# Side-chain changes in a minibinder against a Lentzea WXG100 protein

The target is a WXG100 family type VII secretion target from Lentzea.

Target sequence: MSGNAFEVTTADLDALAKHIGDISDQIQGEARTVRGAAEQVQSTWAGDAAAAFQNLMNRMDEDVRKLNEALREIQAAIASTADVYQRNEEEQKQAVQGIAGRL

Starting binder sequence: DDDDDDDDKKDAADKIKDIVDEVEDEFNKHFNEVDDELDELIKKAKDKDLKKKLKDIKKRLEKARDRMNKIFDRIKDFFEKLVELFA

In silico complex, binder last:
């Protein structure tokens, strides 16, 4: 296929998946930063406030886990799309070459 | 003293709010960059099935951003109410 600069490539999809993976890694790192800061704050509080704070941090941990899982699922969907598109590209190459020349 | 102890708790709350604001802002910038890349791929795609899959991925990414913003909004709201309790 000559001059098909306007079509999505598997490289385009791979780059998108990599960028989403980088975001997922950064979210995990920044979530650790927030937890670390929050744990230092917890040491200065007592009683009911400390209990409410602990519940907030447990909820944050769970929500971050769900967010990271959602990003990984998006990354996997892009990878699956790239695989399908790659197979279609190979089938088009085979069709262009013509099977009549073999027989 | 009571005033010193409350000032320490308010300072800690402000530090958490500042960290959360910076993290939220940085992630919204990251999500904007990916959203722009995805928009370009959606425009470039000629295959209807590919374009539909990319649009679905964009919707899922928007949901992920909404989850992130809700996490940080809850944290900020908690510390705002906690400061009121200490006042």
């Amino acid at each position: 296929m000559s001059g098909n600069a306007f079509e999505v490539t598997t490289a385009d999809l791979d780059a998108l998946a990599k960028h989403i993976g980088d975001i997922s890694d950064q979210i995990q790192g920044e979530a650790r930063t927030v937890r670390g800061a929050a744990e230092q704050v917890q040491s200065t509080w007592a009683g009911d406030a400390a209990a409410a704070f602990q519940n907030l941090m447990n909820r944050m941990d769970e929500d971050v886990r769900k967010l990271n899982e959602a990003l990984r699922e998006i990354q996997a969907a892009i990878a699956s799309t790239a695989d399908v598109y790659q197979r279609n590209e190979e089938e088009q190459k085979q069709a262009v070459q013509g099977i009549a020349g073999r027989l | 003293d009571d005033d010193d102890d409350d000032d320490d708790k308010k300072d800690a709350a402000d530090k958490i709010k500042d960290i959360v604001d910076e993290v939220e802002d940085e992630f919204n910038k990251h999500f904007n960059e990916v959203d722009d890349e995805l928009d370009e791929l959606i425009k470039k795609a000629k295959d209807k099935d590919l374009k539909k899959k990319l649009k679905d991925i964009k919707k899922r990414l928007e949901k992920a951003r909404d989850r992130m913003n809700k996490i940080f909004d809850r944290i900020k709201d908690f510390f705002e109410k906690l400061v009121e309790l200490f006042a």

All structures and outcomes here are computational predictions, and none is confirmed by experiment.

## Contacts along both binder helices and the connecting loop

The first candidate, L41R/R74Q, is predicted to be very harmful. In the starting design, binder L41 rests against target D12 and L16, and binder R74 forms a salt bridge with target D63 while lying near the positive R59. The candidate cannot be placed reliably on the target. Putting a charge against the hydrophobic L16 is a plausible cause, but the changes are not separated. The starting sequence remains the working design.

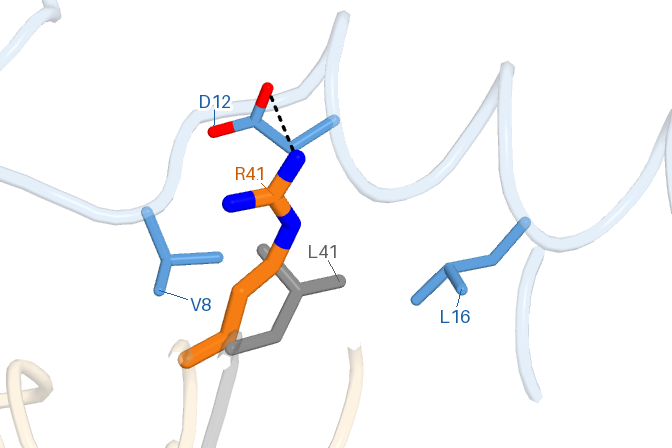
L41R is shown with the old side chain in gray, the new one in orange, and target V8, D12 and L16 in blue. Dashes in these pictures mark polar contacts in a single prediction; the discussion ignores those that don't recur across predictions.

A12M, early in the first helix, is predicted to be harmless. Alanine touches target V41, and the longer methionine also reaches T44 and W45, while binder I16 loses contact with target A38. The extra reach brings no net gain, and the change is not kept.

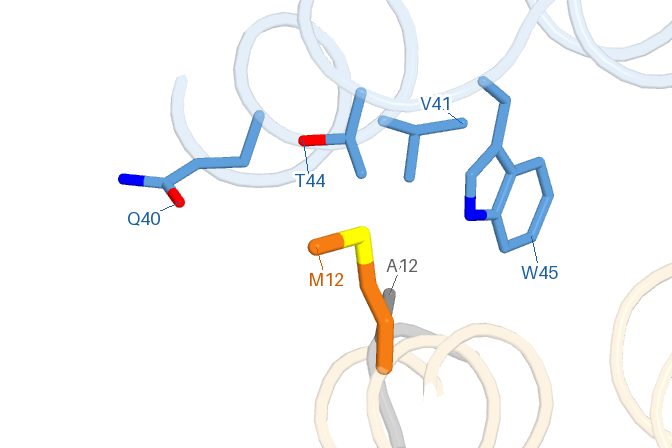
A12M lies beside target V41, T44 and W45.

With A45S in the connecting loop, the binder is about as likely to bind as before, by the model. Both side chains only graze target V8, so the added hydroxyl seems to have little to act on. Alanine stays.

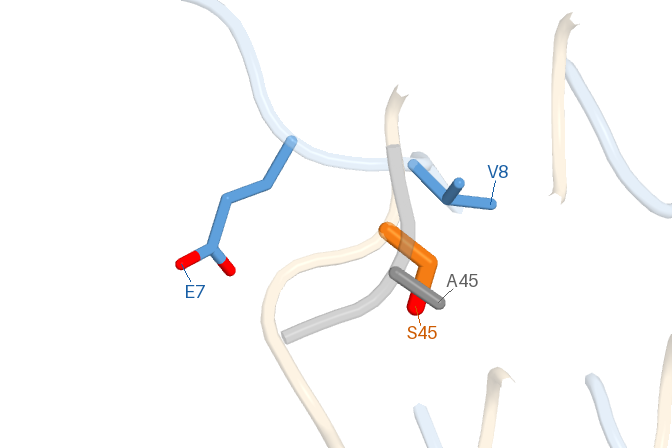
A45S is drawn with target E7 and V8.

R74V, in the second helix, is predicted to be neutral and is not adopted. Valine gives up the salt bridge to target D63, escapes the like charge of R59, and only brushes L56. The lost attraction and repulsion may offset each other. Since this arginine appears dispensable, L41R becomes the likelier cause of the first candidate's decline.

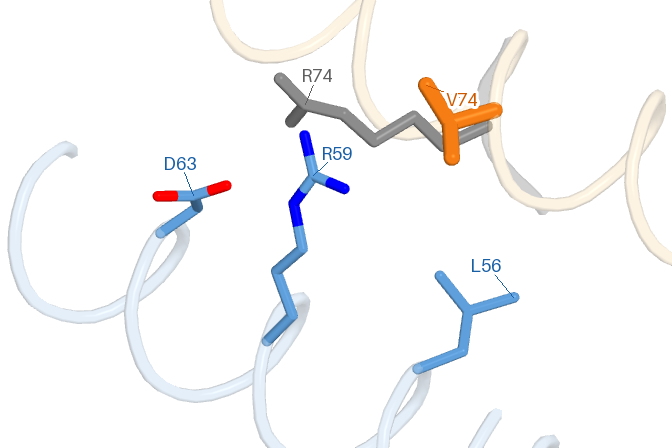
R74V appears with target L56, R59 and D63.

V34L/R60W leaves the modelled likelihood of binding essentially unchanged. Leucine, in the first helix, meets the same target residues as valine: H19, I20 and I23. Tryptophan, in the second, keeps the arginine's contact with target I74 and adds A70. Elsewhere, binder I57 reaches target I74, and binder K46 gains a backbone hydrogen bond to target E7. Both sites seem to accept more bulk, but neither change is retained.

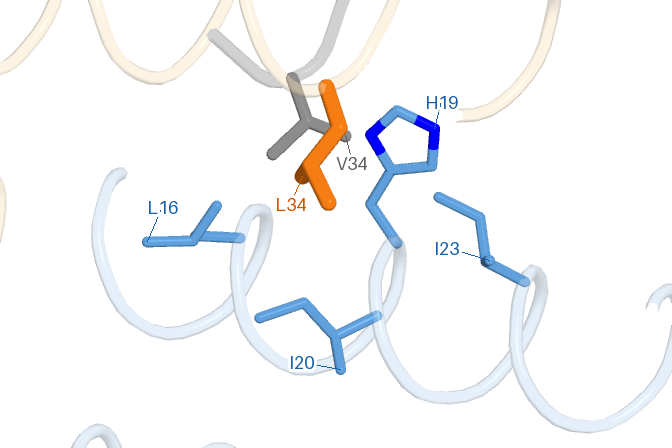
V34L faces target L16, H19, I20 and I23.

The candidate V34P/L61Q is far less likely to bind, by the model, and is discarded. Binder V34 normally sits against target H19, I20 and I23, while binder L61 lightly touches target L71 and I74. No dependable arrangement of the new complex emerges. Proline lacks the backbone NH that a helix needs and may distort the first helix, although a polar glutamine beside hydrophobic target residues could also contribute.

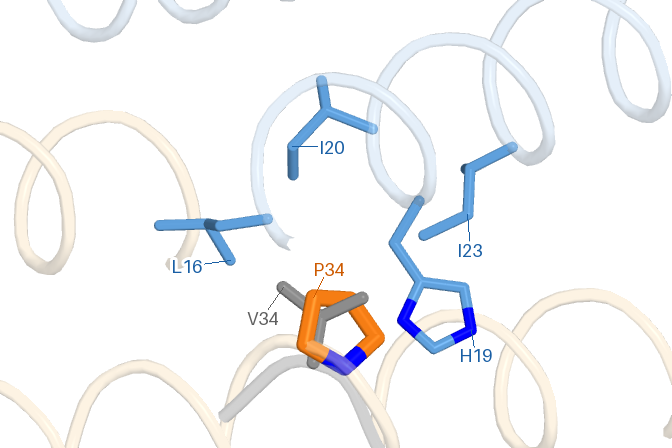
V34P is shown with target H19, I20 and I23.

L38R/A45G is predicted to be harmless. Arginine in the first helix loosens the leucine's contact with target L16, and glycine in the loop only skims target F6 and V8. New polar contacts may compensate: binder E37 hydrogen bonds to the backbone of target L16, and binder R60 pairs with target E73. The working design stays as it is.

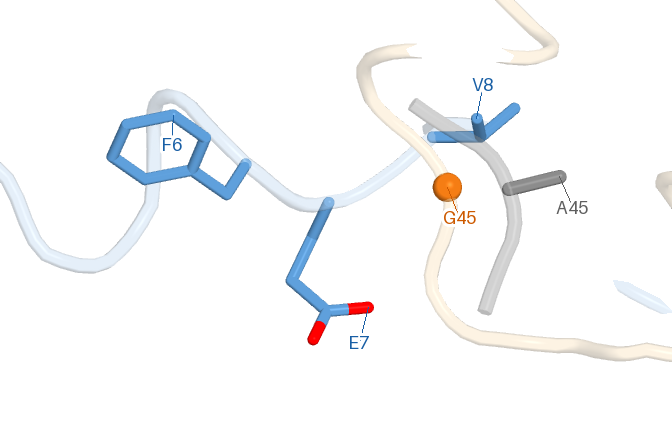
A45G sits near target F6, E7 and V8.

By the model, L50M makes binding neither more nor less likely. Near the start of the second helix, leucine contacts target V8 and Y85, and methionine adds L13 and T81. Either hydrophobic side chain appears adequate here, and leucine is kept.

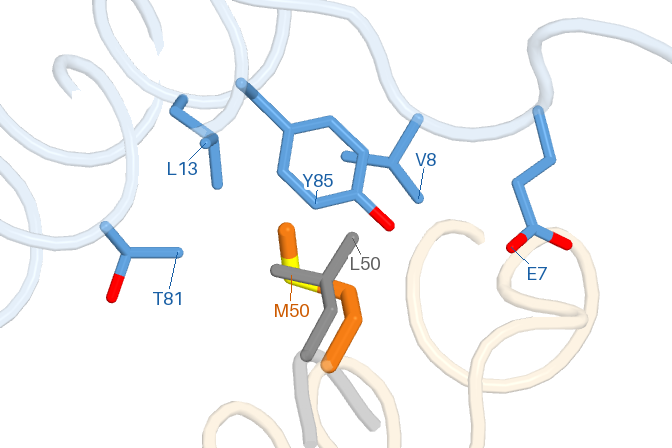
L50M is pictured among target V8, L13, T81 and Y85.

## The first helix and its neighbouring contacts

I16M/K44R is predicted to be helpful and becomes the working design. Methionine covers the same target residues as isoleucine: A37, A38 and V41. At the end of the first helix, arginine preserves the lysine's salt bridge to target D12 and trades contact with E7 and V8 for a hydrogen bond to the F6 backbone. A guanidinium group can serve several acceptors at once, which may explain the gain, though neither change is tested alone. The gain comes despite like charges meeting, with binder E26 near target E30 and binder R67 near target K66.

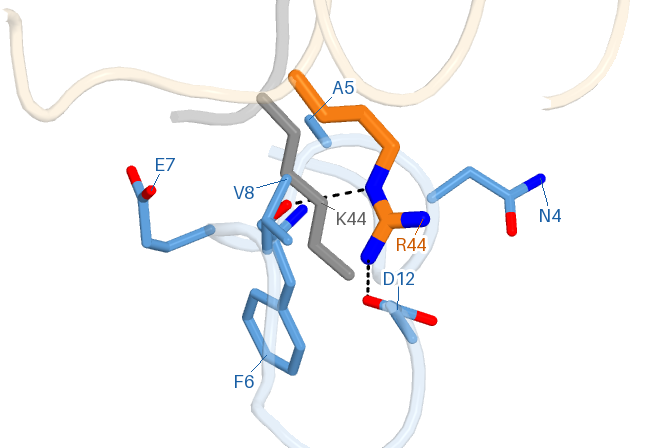
K44R is drawn beside target F6, E7, V8 and D12.

D18A/V23A, both in the first helix, is predicted to be harmless. Binder position 18 has no lasting target contact with either side chain. At position 23, alanine still touches target E30 but falls short of target V34, and binder H30 loses its hydrogen bond to E30. These contacts seem to matter little, but nothing is gained and the pair is dropped.

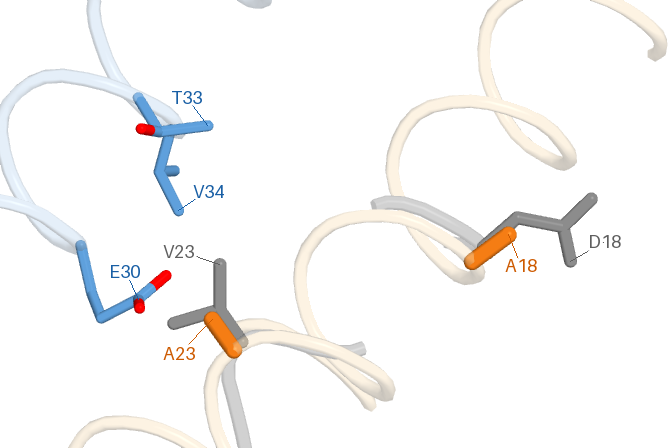
V23A and D18A appear with target E30, T33 and V34.

F86N, near the binder's C terminus, is predicted to be neutral. Phenylalanine lies against target W45, whereas asparagine hardly reaches it. Other binder residues, including F79 and L82, also cover that tryptophan and may make this ring redundant. The working design keeps F86.

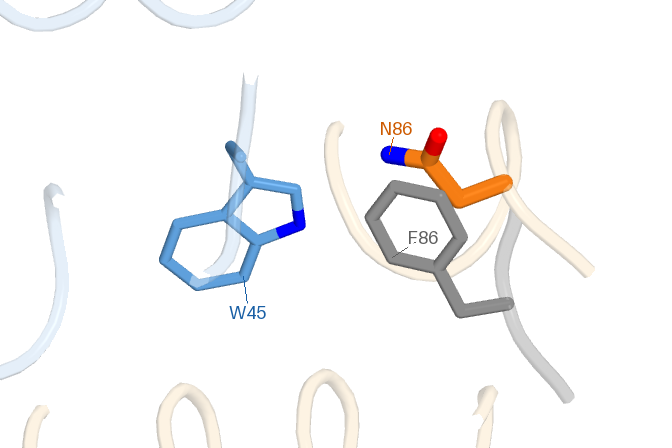
F86N is shown next to target W45.

With E37H, the design is more likely to bind, by the model, and the change is carried forward. Glutamate in the first helix touches target L16 and hydrogen bonds to H19. Histidine does both and also lays its ring against target A15 and H19. Elsewhere, binder L38 and K53 gain contact with target L16 and T81, respectively. The site appears to favor a side chain that combines hydrogen bonding with a flat packing surface.

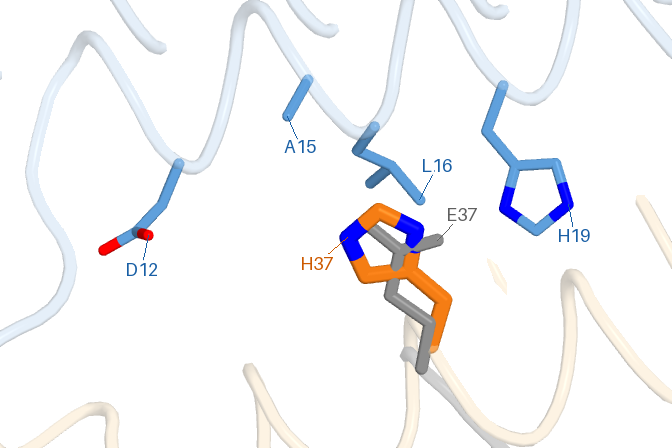
E37H faces target D12, A15, L16 and H19.

H30L/I71M is predicted to be helpful, and both changes join the working design. Leucine in the first helix keeps the histidine's contact with target I23 and Q26 but gives up its hydrogen bonds to Q26 and E30. Methionine in the second helix retains the isoleucine's contact with target R59 and M60 and extends to L56. Better nonpolar coverage may outweigh the lost hydrogen bonds, but the credit cannot be assigned to either change.

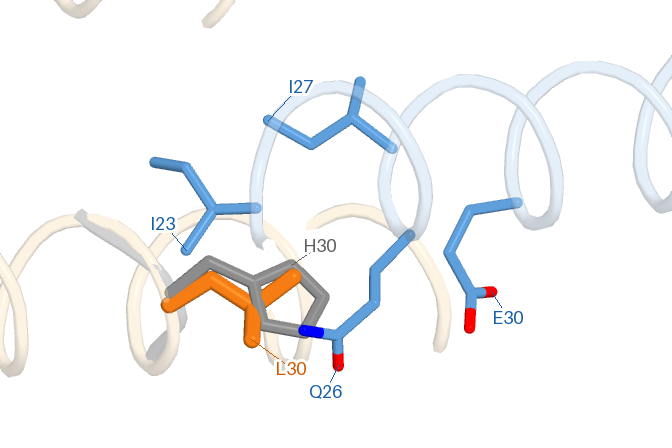
H30L lies alongside target I23, Q26, I27 and E30.

## The second helix and the patch around target H19

The candidate R60A/R74N is about as likely to bind as the working design, by the model, and is set aside. Alanine still touches target I74, as the arginine does. Asparagine removes the positive charge near target R59 and makes only glancing contact with L56. Neither of these second-helix arginines seems essential.

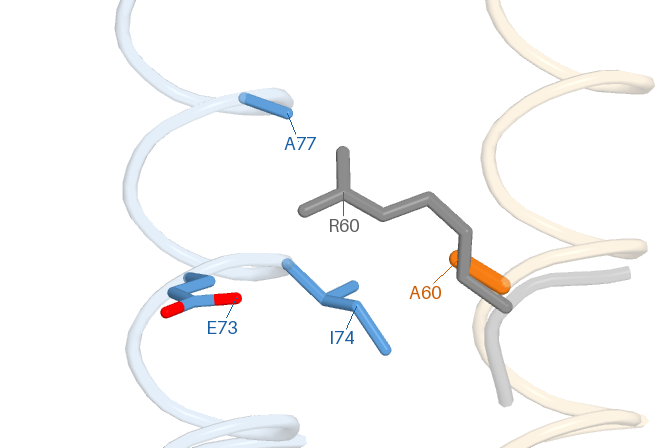
R60A is drawn with target E73, I74 and A77.

The reversion H37E is predicted to be harmful, so histidine stays. Glutamate still hydrogen bonds to target H19 and touches L16, and it even adds a hydrogen bond to the L16 backbone. However, the close fit against A15 and H19 disappears, and binder F31 loses contact with target I27 and L67. This supports the inference that the ring provides something that hydrogen bonding alone does not.

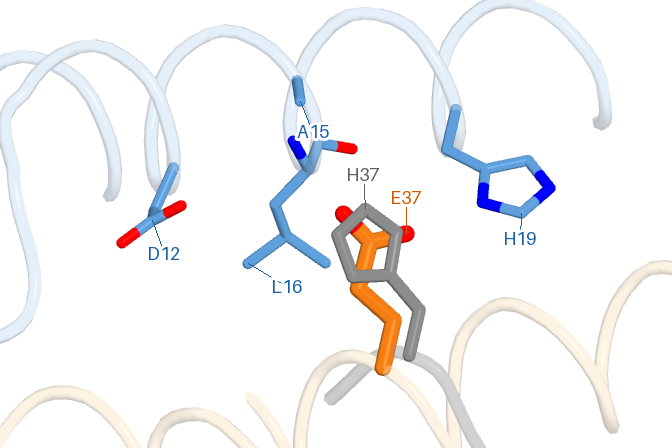
H37E appears beside target A15, L16 and H19.

L50V/M68Q, both in the second helix, is predicted to be harmless but is not retained. Binder position 50 shifts from target V8 and L13 to T81 and Y85. Glutamine only skirts target D63, V64 and L67, which methionine contacts closely. Gains elsewhere may make up the difference, including binder F27 against target L67 and a hydrogen bond from binder D47 to target N88.

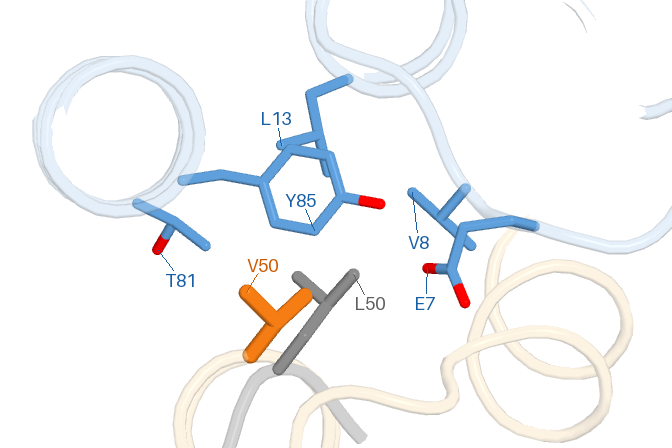
L50V is shown among target V8, L13, T81 and Y85.

K53F makes no clear difference to the predicted likelihood of binding. Lysine touches target T81, and phenylalanine spreads across A77, I78 and T81. Binder R67 also gains a salt bridge to target D63, while binder F31 loses target L67. The contacts do not explain why the wider coverage brings no benefit. Lysine remains.

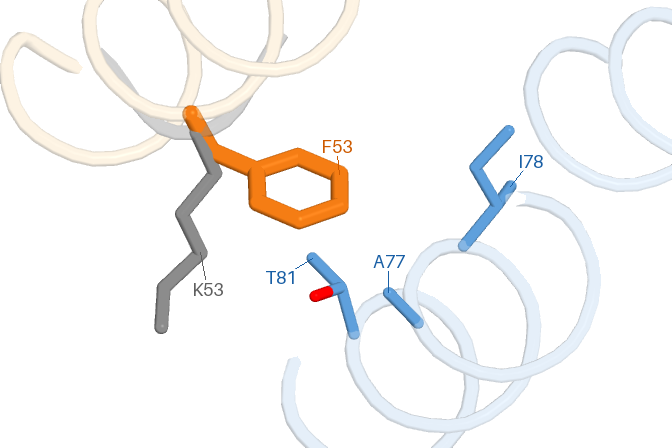
K53F sits by target A77, I78 and T81.

K9F/H37K, both in the first helix, is predicted to be very harmful and is rejected. Phenylalanine still touches target W45, but the backbone hydrogen bond to W45 and the contact with T44 are gone, and binder A12 loses both of those residues. Lysine at position 37 loses the histidine's hold on target A15 and H19, including the hydrogen bond, and only grazes D12 and L16. The helix appears to loosen at two distant sites. The earlier results at position 37 cast suspicion on H37K, but K9F may share the blame.

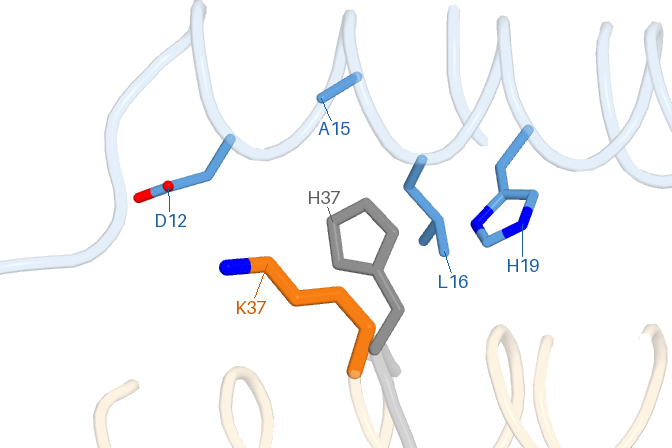
H37K is pictured with target D12, A15, L16 and H19.

By the model, I19L/I75Y is neutral, and it is not adopted. Binder position 19 moves its contact from target A37 to target V34. Tyrosine in the second helix keeps the isoleucine's contact with target L56 and M60, loses M57, and hydrogen bonds to D63. Nearby packing shows both gains and losses, which suggests a roughly even exchange.

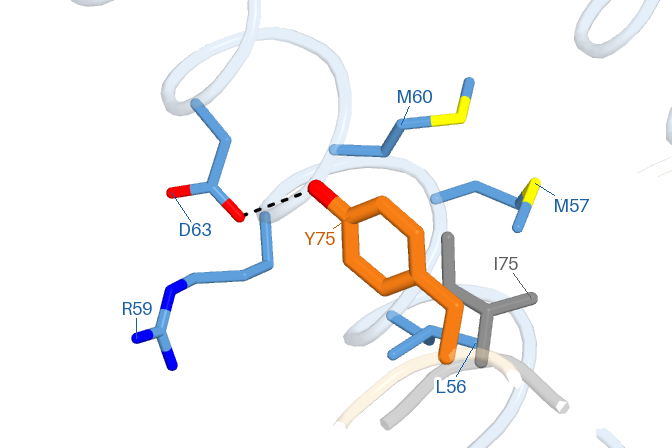
I75Y is drawn with target L56, M57, M60 and D63.

## The complete interface

The best design carries I16M/H30L/E37H/K44R/I71M. It is far more likely to bind than the starting design, by the model, and its interface is predicted with confidence.

Final binder sequence: DDDDDDDDKKDAADKMKDIVDEVEDEFNKLFNEVDDHLDELIKRAKDKDLKKKLKDIKKRLEKARDRMNKMFDRIKDFFEKLVELFA

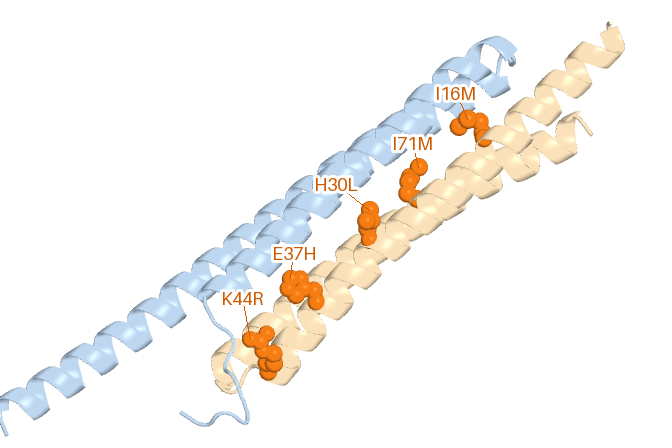
The final complex has the target in pale blue, the binder in pale orange, and the side chains that differ from the start as orange spheres.

The predictions favor two helices that present a long, mostly hydrophobic face. On the first, binder M16 covers target A37, A38 and V41, binder F27, L30, F31 and V34 line the stretch from target H19 to I27, and binder L38 and L41 meet target L16. On the second, binder M71, I75 and F78 gather around target L56, while binder F79 and L82 cover target W45.

The clearest preference is for histidine at binder position 37, where it both fits against and hydrogen bonds to target H19. It outperforms glutamate in both directions of the swap. Methionine at 16 with arginine at 44, which pairs with target D12, is also favored, as is leucine at 30 with methionine at 71, although each is supported only as a pair.

Larger side chains at binder positions 12, 50 and 53 add contact without predicted benefit, and positions 60, 74 and 86 tolerate quite different residues. The predictions argue against proline within the first helix, arginine in place of L41, and lysine at 37. Each of these is seen only alongside another change, so L61Q and K9F also warrant caution.